Nanobody design against a bacterial HIT domain-containing protein

Target sequence: MSAGEIPVEFVFESSNLFAIKDIAPQAPTHILIIPKAHHENAAELSVNAPGVLSEMHGAAAKIAVDLNLDGYRSVFNTGASAGQSVFHAHLHILSGRPFAWPPG

Starting nanobody, numbered sequentially rather than by an antibody scheme: EVQLVESGGGLVQPGGSLRLSCAASGFTFSVYFMSWVRQAPGKGLEWIGRIYLDGTTEYNPSLKSLVTISRDNSKNTLYLQMNSLRAEDTATYYCATEYLSDSAPGFAYWGQGTTVTVSS

Predicted starting complex, target first:
Amino acid sequence: MSAGEIPVEFVFESSNLFAIKDIAPQAPTHILIIPKAHHENAAELSVNAPGVLSEMHGAAAKIAVDLNLDGYRSVFNTGASAGQSVFHAHLHILSGRPFAWPPG
Amino acid sequence: EVQLVESGGGLVQPGGSLRLSCAASGFTFSVYFMSWVRQAPGKGLEWIGRIYLDGTTEYNPSLKSLVTISRDNSKNTLYLQMNSLRAEDTATYYCATEYLSDSAPGFAYWGQGTTVTVSS
């Protein structure tokens, strides 16, 4: 049943960011790190809020330590042709299975 | 249980204004994007606009001059102000949330809708 269930538990929160589990996880660990301020994608973040972009990668590192992740893949999808469907920047953190090439 | 309940619909004359409300419960409203969508009789869904966490809004270009979306996070309520209404704005108006997921895109939960009829 594809009910509209909404995640309610924060994995991480700070003044600029929050992190939640993806509702449709693609790995045993699949976390989204999300800036509170609106920027459409990582490219806009890098120009308009580079400090927030840096904080997002710092949050990924902290989450990895807290959850004892052996390694993780960081993914930004930029644009619909690259799989972005929510046009508010968010960083995917994937872990808990082997990741290969090609990515995806 | 997630609930979205729209209200404020009704009959209005052309050129009139209406303010619709969407009361939200069962989730942390303040950290979700909220949208208004409408469906005219016999037509498909038309996205009206979205409001982000920080209050930034994005509108369907064809409706931009007619609508204003706002939110009150302390009351868990989303609003749609519509002005200069025309007969073609007759529709059922829904509030909705989006999945925060690229692998399951779309609107996660919808209200039942409130009907607006623009007629003399």
């Amino acid at each position: 049943m594809s009910a509209g269930e909404i995640p309610v538990e924060f994995v991480f929160e700070s003044s600029n960011l929050f992190a939640i589990k993806d509702i449709a996880p693609q790995a045993p660990t699949h976390i989204l790190i999300i800036p509170k301020a609106h920027h459409e994608n990582a490219a806009e973040l890098s120009v308009n809020a580079p400090g927030v972009l840096s904080e997002m990668h710092g949050a990924a590192a902290k989450i990895a330590v807290d959850l004892n992740l052996d390694g993780y893949r960081s993914v930004f999808n930029t644009g619909a042709s690259a799989g972005q469907s929510v046009f508010h920047a968010h960083l995917h953190i994937l872990s808990g299975r082997p990741f290969a090439w090609p990515p995806g | 249980e997630v609930q979205l309940v729209e209200s404020g619909g009704g009959l209005v004359q052309p050129g009139g204004s209406l303010r619709l409300s969407c009361a939200a419960s069962g989730f942390t409203f303040s950290v979700y994007f909220m949208s208004w969508v409408r469906q005219a009789p016999g037509k498909g869904l038309e996205w009206i606009g979205r409001i982000y966490l920080d209050g930034t809004t994005e509108y369907n270009p064809s409706l931009k001059s007619l609508v204003t979306i706002s939110r009150d996070n302390s009351k868990n309520t989303l609003y749609l102000q519509m002005n200069s209404l025309r007969a073609e704005d007759t529709a059922t108006y829904y509030c909705a949330t989006e999945y925060l997921s690229d692998s399951a895109p779309g609107f996660a939960y919808w209200g039942q809708g409130t009907t607006v009829t623009v007629s003399s």

All structures and binding effects here are model predictions, and experiments might show otherwise.

1. V31->L in CDR1 and T56->V in CDR2 together improved predicted binding, and both were kept. V31 had touched only target F10, whereas the longer leucine also reached E13 and F18. Position 56 stayed against target H38. The wider nonpolar contact may have outweighed the loss of hydrogen bonds to target S85 and G4, though neither swap was tested alone.

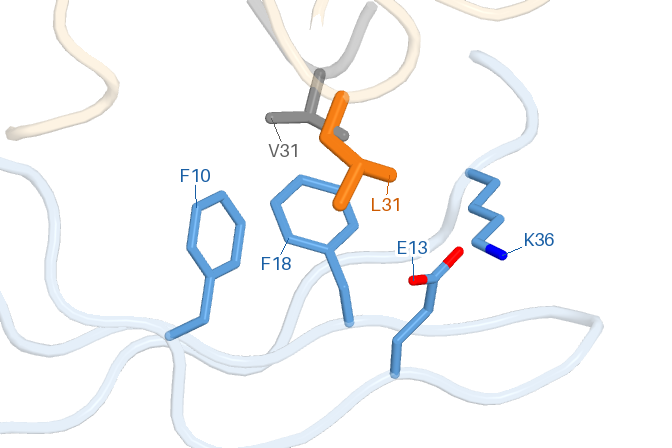
V31->L beside target F10, E13 and F18, with the old side chain gray, the new one orange and target residues blue. The close-ups each come from a single predicted structure, whose polar contacts are dashed; a bond that most other predictions lack is treated as absent in the text.

2. With Y32->W and F33->Y in CDR1, the modelled interaction got much weaker. Y32 had rested on target V8 and F10, but tryptophan found no steady partner. Position 33 kept target V86 and lost H88. The binder also shifted, suggesting that one or both larger rings fitted poorly.

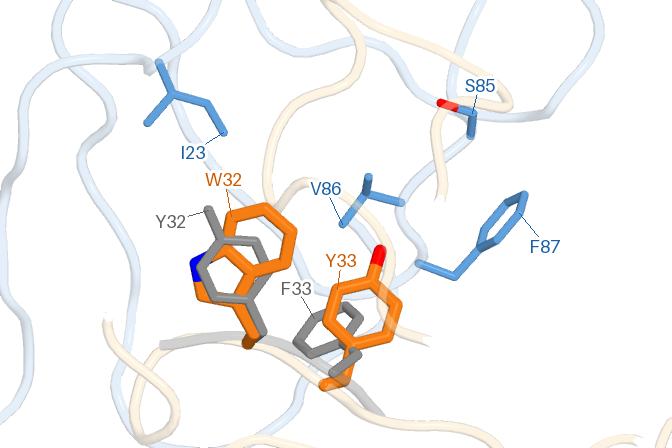
Y32->W and F33->Y near target I23, V86 and F87, with the old binder laid onto the new pose.

3. A104->V in CDR3 left predicted binding essentially unchanged and was not kept. Alanine had only grazed target I23 and A24. Valine settled against A24, but binder P105 lost target S85, perhaps an even trade.

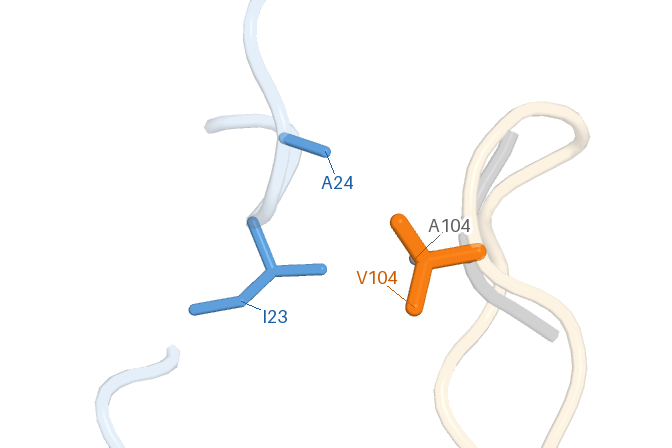
A104->V beside target I23 and A24.

4. Pairing V56->L with L100->Y in CDR3 reduced predicted binding. Position 56 still touched target H38. L100 had lain against target I34, V86 and H90, while tyrosine met F18 and I34 and made a backbone hydrogen bond to H90. Binder L31, Y32 and Y52 each lost a contact, so the added bulk may have disturbed neighbouring packing.

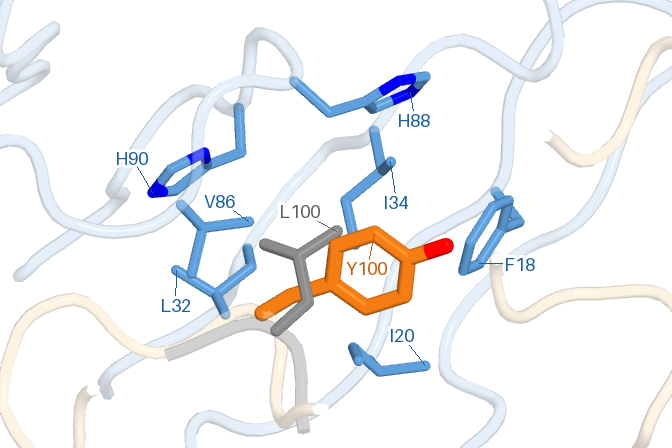
L100->Y among target F18, I34, V86 and H90.

5. S103->Y in CDR3 made little difference to predicted binding, and serine stayed. A hydrogen bond to the backbone of target A24 gave way to ring contacts with Q26, H30 and H92. The site apparently had room for a large side chain without rewarding it.

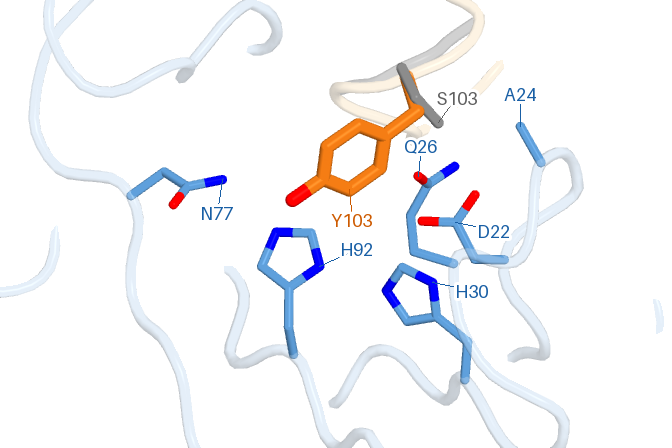
S103->Y near target A24, Q26, H30 and H92.

6. L100->I was predicted to boost binding, and this variant became the best design so far. Isoleucine kept target I34 and H90 and exchanged V86 for F18. The two side chains are equal in size, so branching nearer the backbone probably suited this largely hydrophobic patch better.

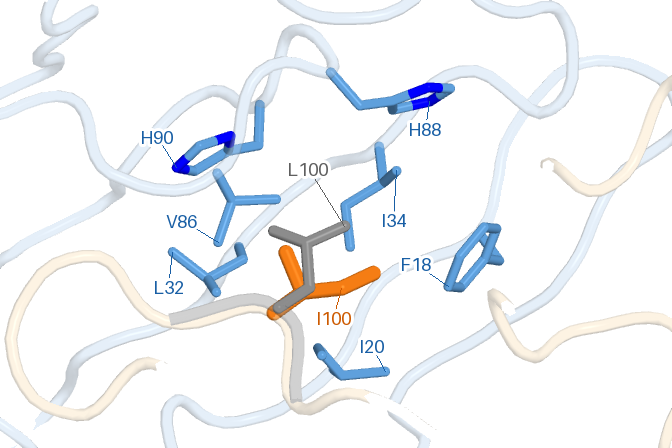
L100->I among target F18, I34, V86 and H90.

7. Predicted binding was sharply reduced by L31->F with Y52->F in CDR2. F31 kept leucine's partners and added target K36, while F52 still lay against target H38 and H88. However, binder Y32 lost target F10 and binder I100 lost target F18. Crowding at 31 or the missing hydroxyl at 52 could have been responsible.

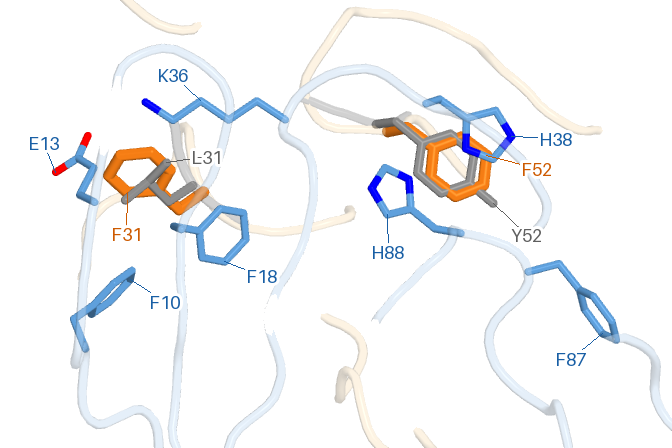
L31->F and Y52->F with target F10, F18, K36, H38 and H88.

8. After Y32->T, the modelled interaction was about as strong as before, and the swap was not carried forward. Threonine gave up the ring's contacts with target V8 and F10, but binder T28 picked up F10, which may have compensated.

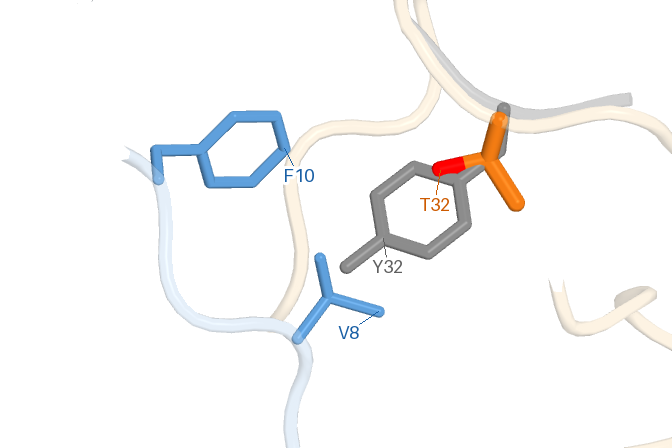
Y32->T beside target V8 and F10.

9. L31->R combined with Y52->F was predicted to diminish binding greatly. Arginine kept target F10 and formed a salt bridge with E13, but neither it nor binder I100 touched target F18 any longer. F52 retained target H38 and H88. The charge pair may have been a poor substitute for nonpolar packing, although the effect of Y52->F could not be separated.

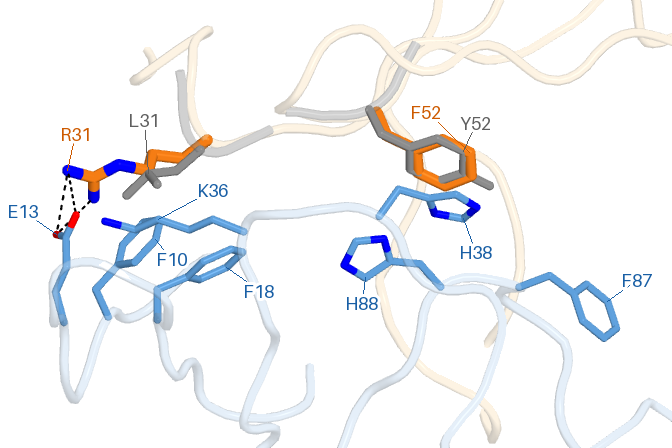
L31->R and Y52->F with target F10, E13, F18, H38 and H88.

10. The variant carrying V56->N and, in CDR3, Y109->K had a weaker modelled interaction. Asparagine remained on target H38. Position 109 moved from target E5 to G4 and I6, and binder V2, F27 and Y32 also gained target I6. These added contacts did not explain the decline.

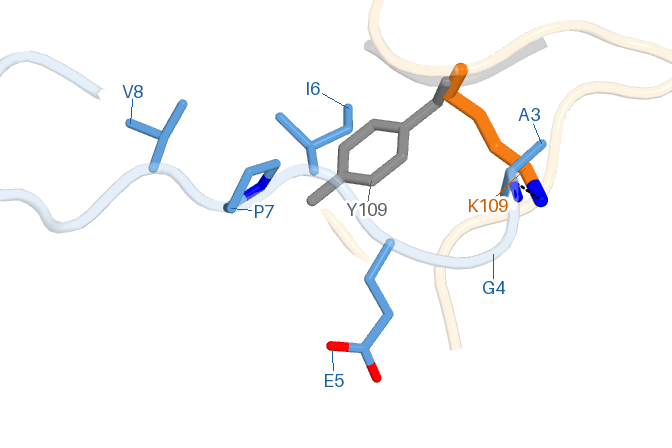
Y109->K near target G4, E5 and I6.

11. L31->R with I100->L strongly reduced predicted binding. Arginine again paired with target E13 and lost F18, and here it also sat near the like charge of target K36. Leucine at 100 traded target F18 back for V86. Undoing the gain of variant 6 probably contributed, and repulsion may have added to the cost.

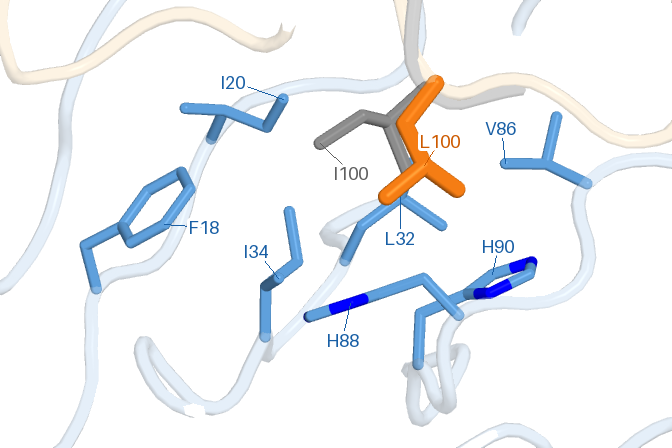
I100->L among target F18, I34, V86 and H90.

12. L31->I and V56->T made the modelled interaction far weaker. I31 held target F10 and F18 but no longer reached E13, and threonine stayed on target H38. Binder Y32 and I100 lost target F10 and F18, respectively. Both swaps restored features of the starting design, early branching at 31 and a hydroxyl at 56, and either might have mattered.

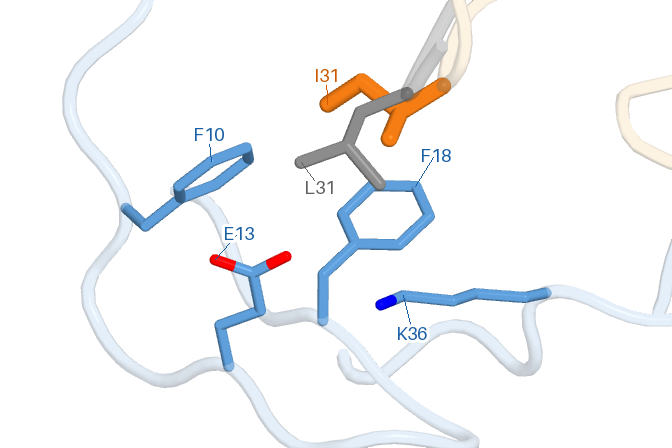
L31->I beside target F10, E13 and F18.

13. F33->N together with Y99->H in CDR3 greatly reduced predicted binding. Asparagine replaced ring packing against target H88 with a hydrogen bond. Histidine kept target I23 but lost tyrosine's contacts with I6 and V8, including a hydrogen bond to the I6 backbone. The new polar contact apparently could not make up for the lost aromatic surface.

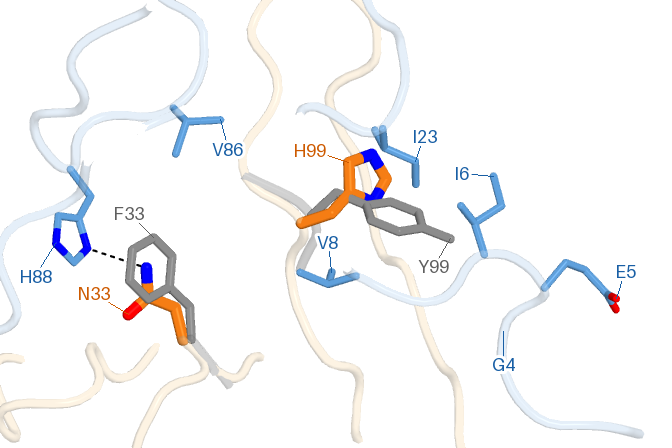
Y99->H and F33->N with target I6, V8, I23 and H88.

14. On its own, S101->F in CDR3 was predicted to diminish binding severely. Serine had hydrogen-bonded to target D22, whereas phenylalanine simply lay against D22 and I23. Covering a carboxylate with a nonpolar ring while removing its partner was the likely cost. Binder I100 and P105 also lost contacts.

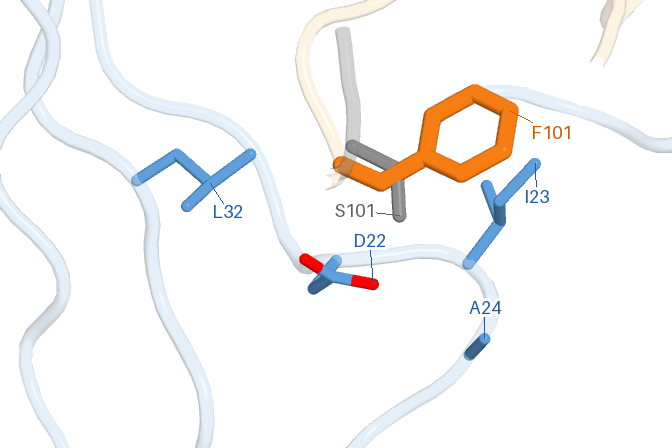
S101->F beside target D22 and I23.

15. When L53->S in CDR2 accompanied S101->F, the modelled interaction again got much weaker. The ring touched target I20, D22, I23 and L32, still without the hydrogen bond. L53 had leaned on target F18 and K36, but serine only brushed K36. Since S101->F alone had been so costly, the share due to L53->S was unclear.

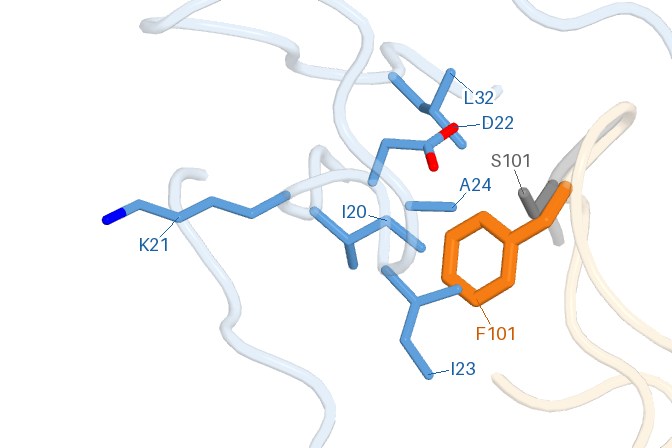
S101->F among target I20, D22, I23 and L32.

16. Predicted binding improved with E58->K in CDR2 and A108->G in CDR3, and both were kept. Glutamate had scarcely reached target H38, while lysine formed a salt bridge with target E40. Position 108 had only glancing contact before and after. The charge reversal beside an acidic residue seemed the likelier cause, though it was not isolated.

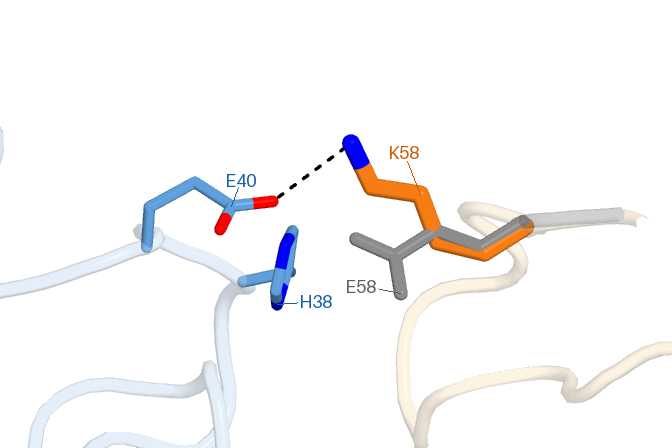
E58->K near target H38 and E40.

Variant 16 was the best design overall, carrying V31->L, T56->V, E58->K, L100->I and A108->G. Its predicted binding was greatly improved over the start, and its interface was modelled with confidence.

Final sequence: EVQLVESGGGLVQPGGSLRLSCAASGFTFSLYFMSWVRQAPGKGLEWIGRIYLDGVTKYNPSLKSLVTISRDNSKNTLYLQMNSLRAEDTATYYCATEYISDSAPGFGYWGQGTTVTVSS

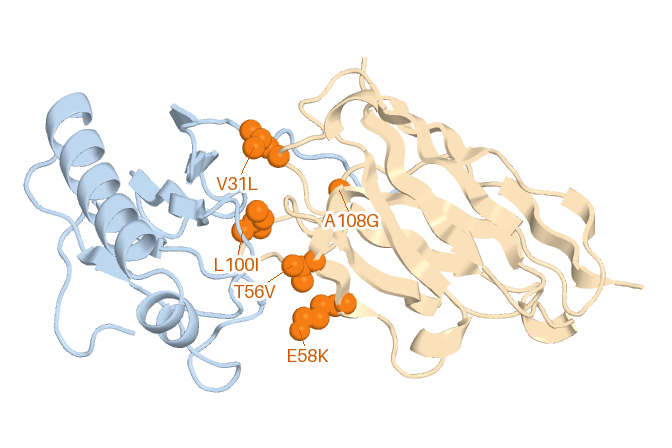
The final complex, with the target pale blue, the binder pale orange and side chains that differ from the start as orange spheres.

The predictions favored a binder that covered target F10, F18 and I34 with well-fitted aliphatic side chains: leucine at 31 and isoleucine at 100, supported by L53. Only the gain at 100 was traced to a single swap. They also favored keeping aromatic F33 and Y52 against target H88, and Y99 against target I6, V8 and I23. Valine at 56 beside target H38 and lysine at 58 facing target E40 each belonged to a favored pair. Among polar contacts, the clearest preference was for a small hydrogen-bond donor at 101, facing target D22. Binder D102, hydrogen-bonded to target N77, H90 and H92, and binder D54, bonded to the backbone of target H38, looked like anchors but were never varied.

Binder positions 32, 103 and 104 each tolerated a swap without predicted benefit. The predictions argued against a bulky nonpolar group at 101 and, on the weaker evidence of paired swaps, against arginine, phenylalanine or isoleucine at 31, enlarged rings at 32 and 33, phenylalanine at 52, tyrosine at 100, and smaller polar residues at 33 and 99. Extra contacts alone were a poor guide to predicted binding, particularly where they displaced existing ones.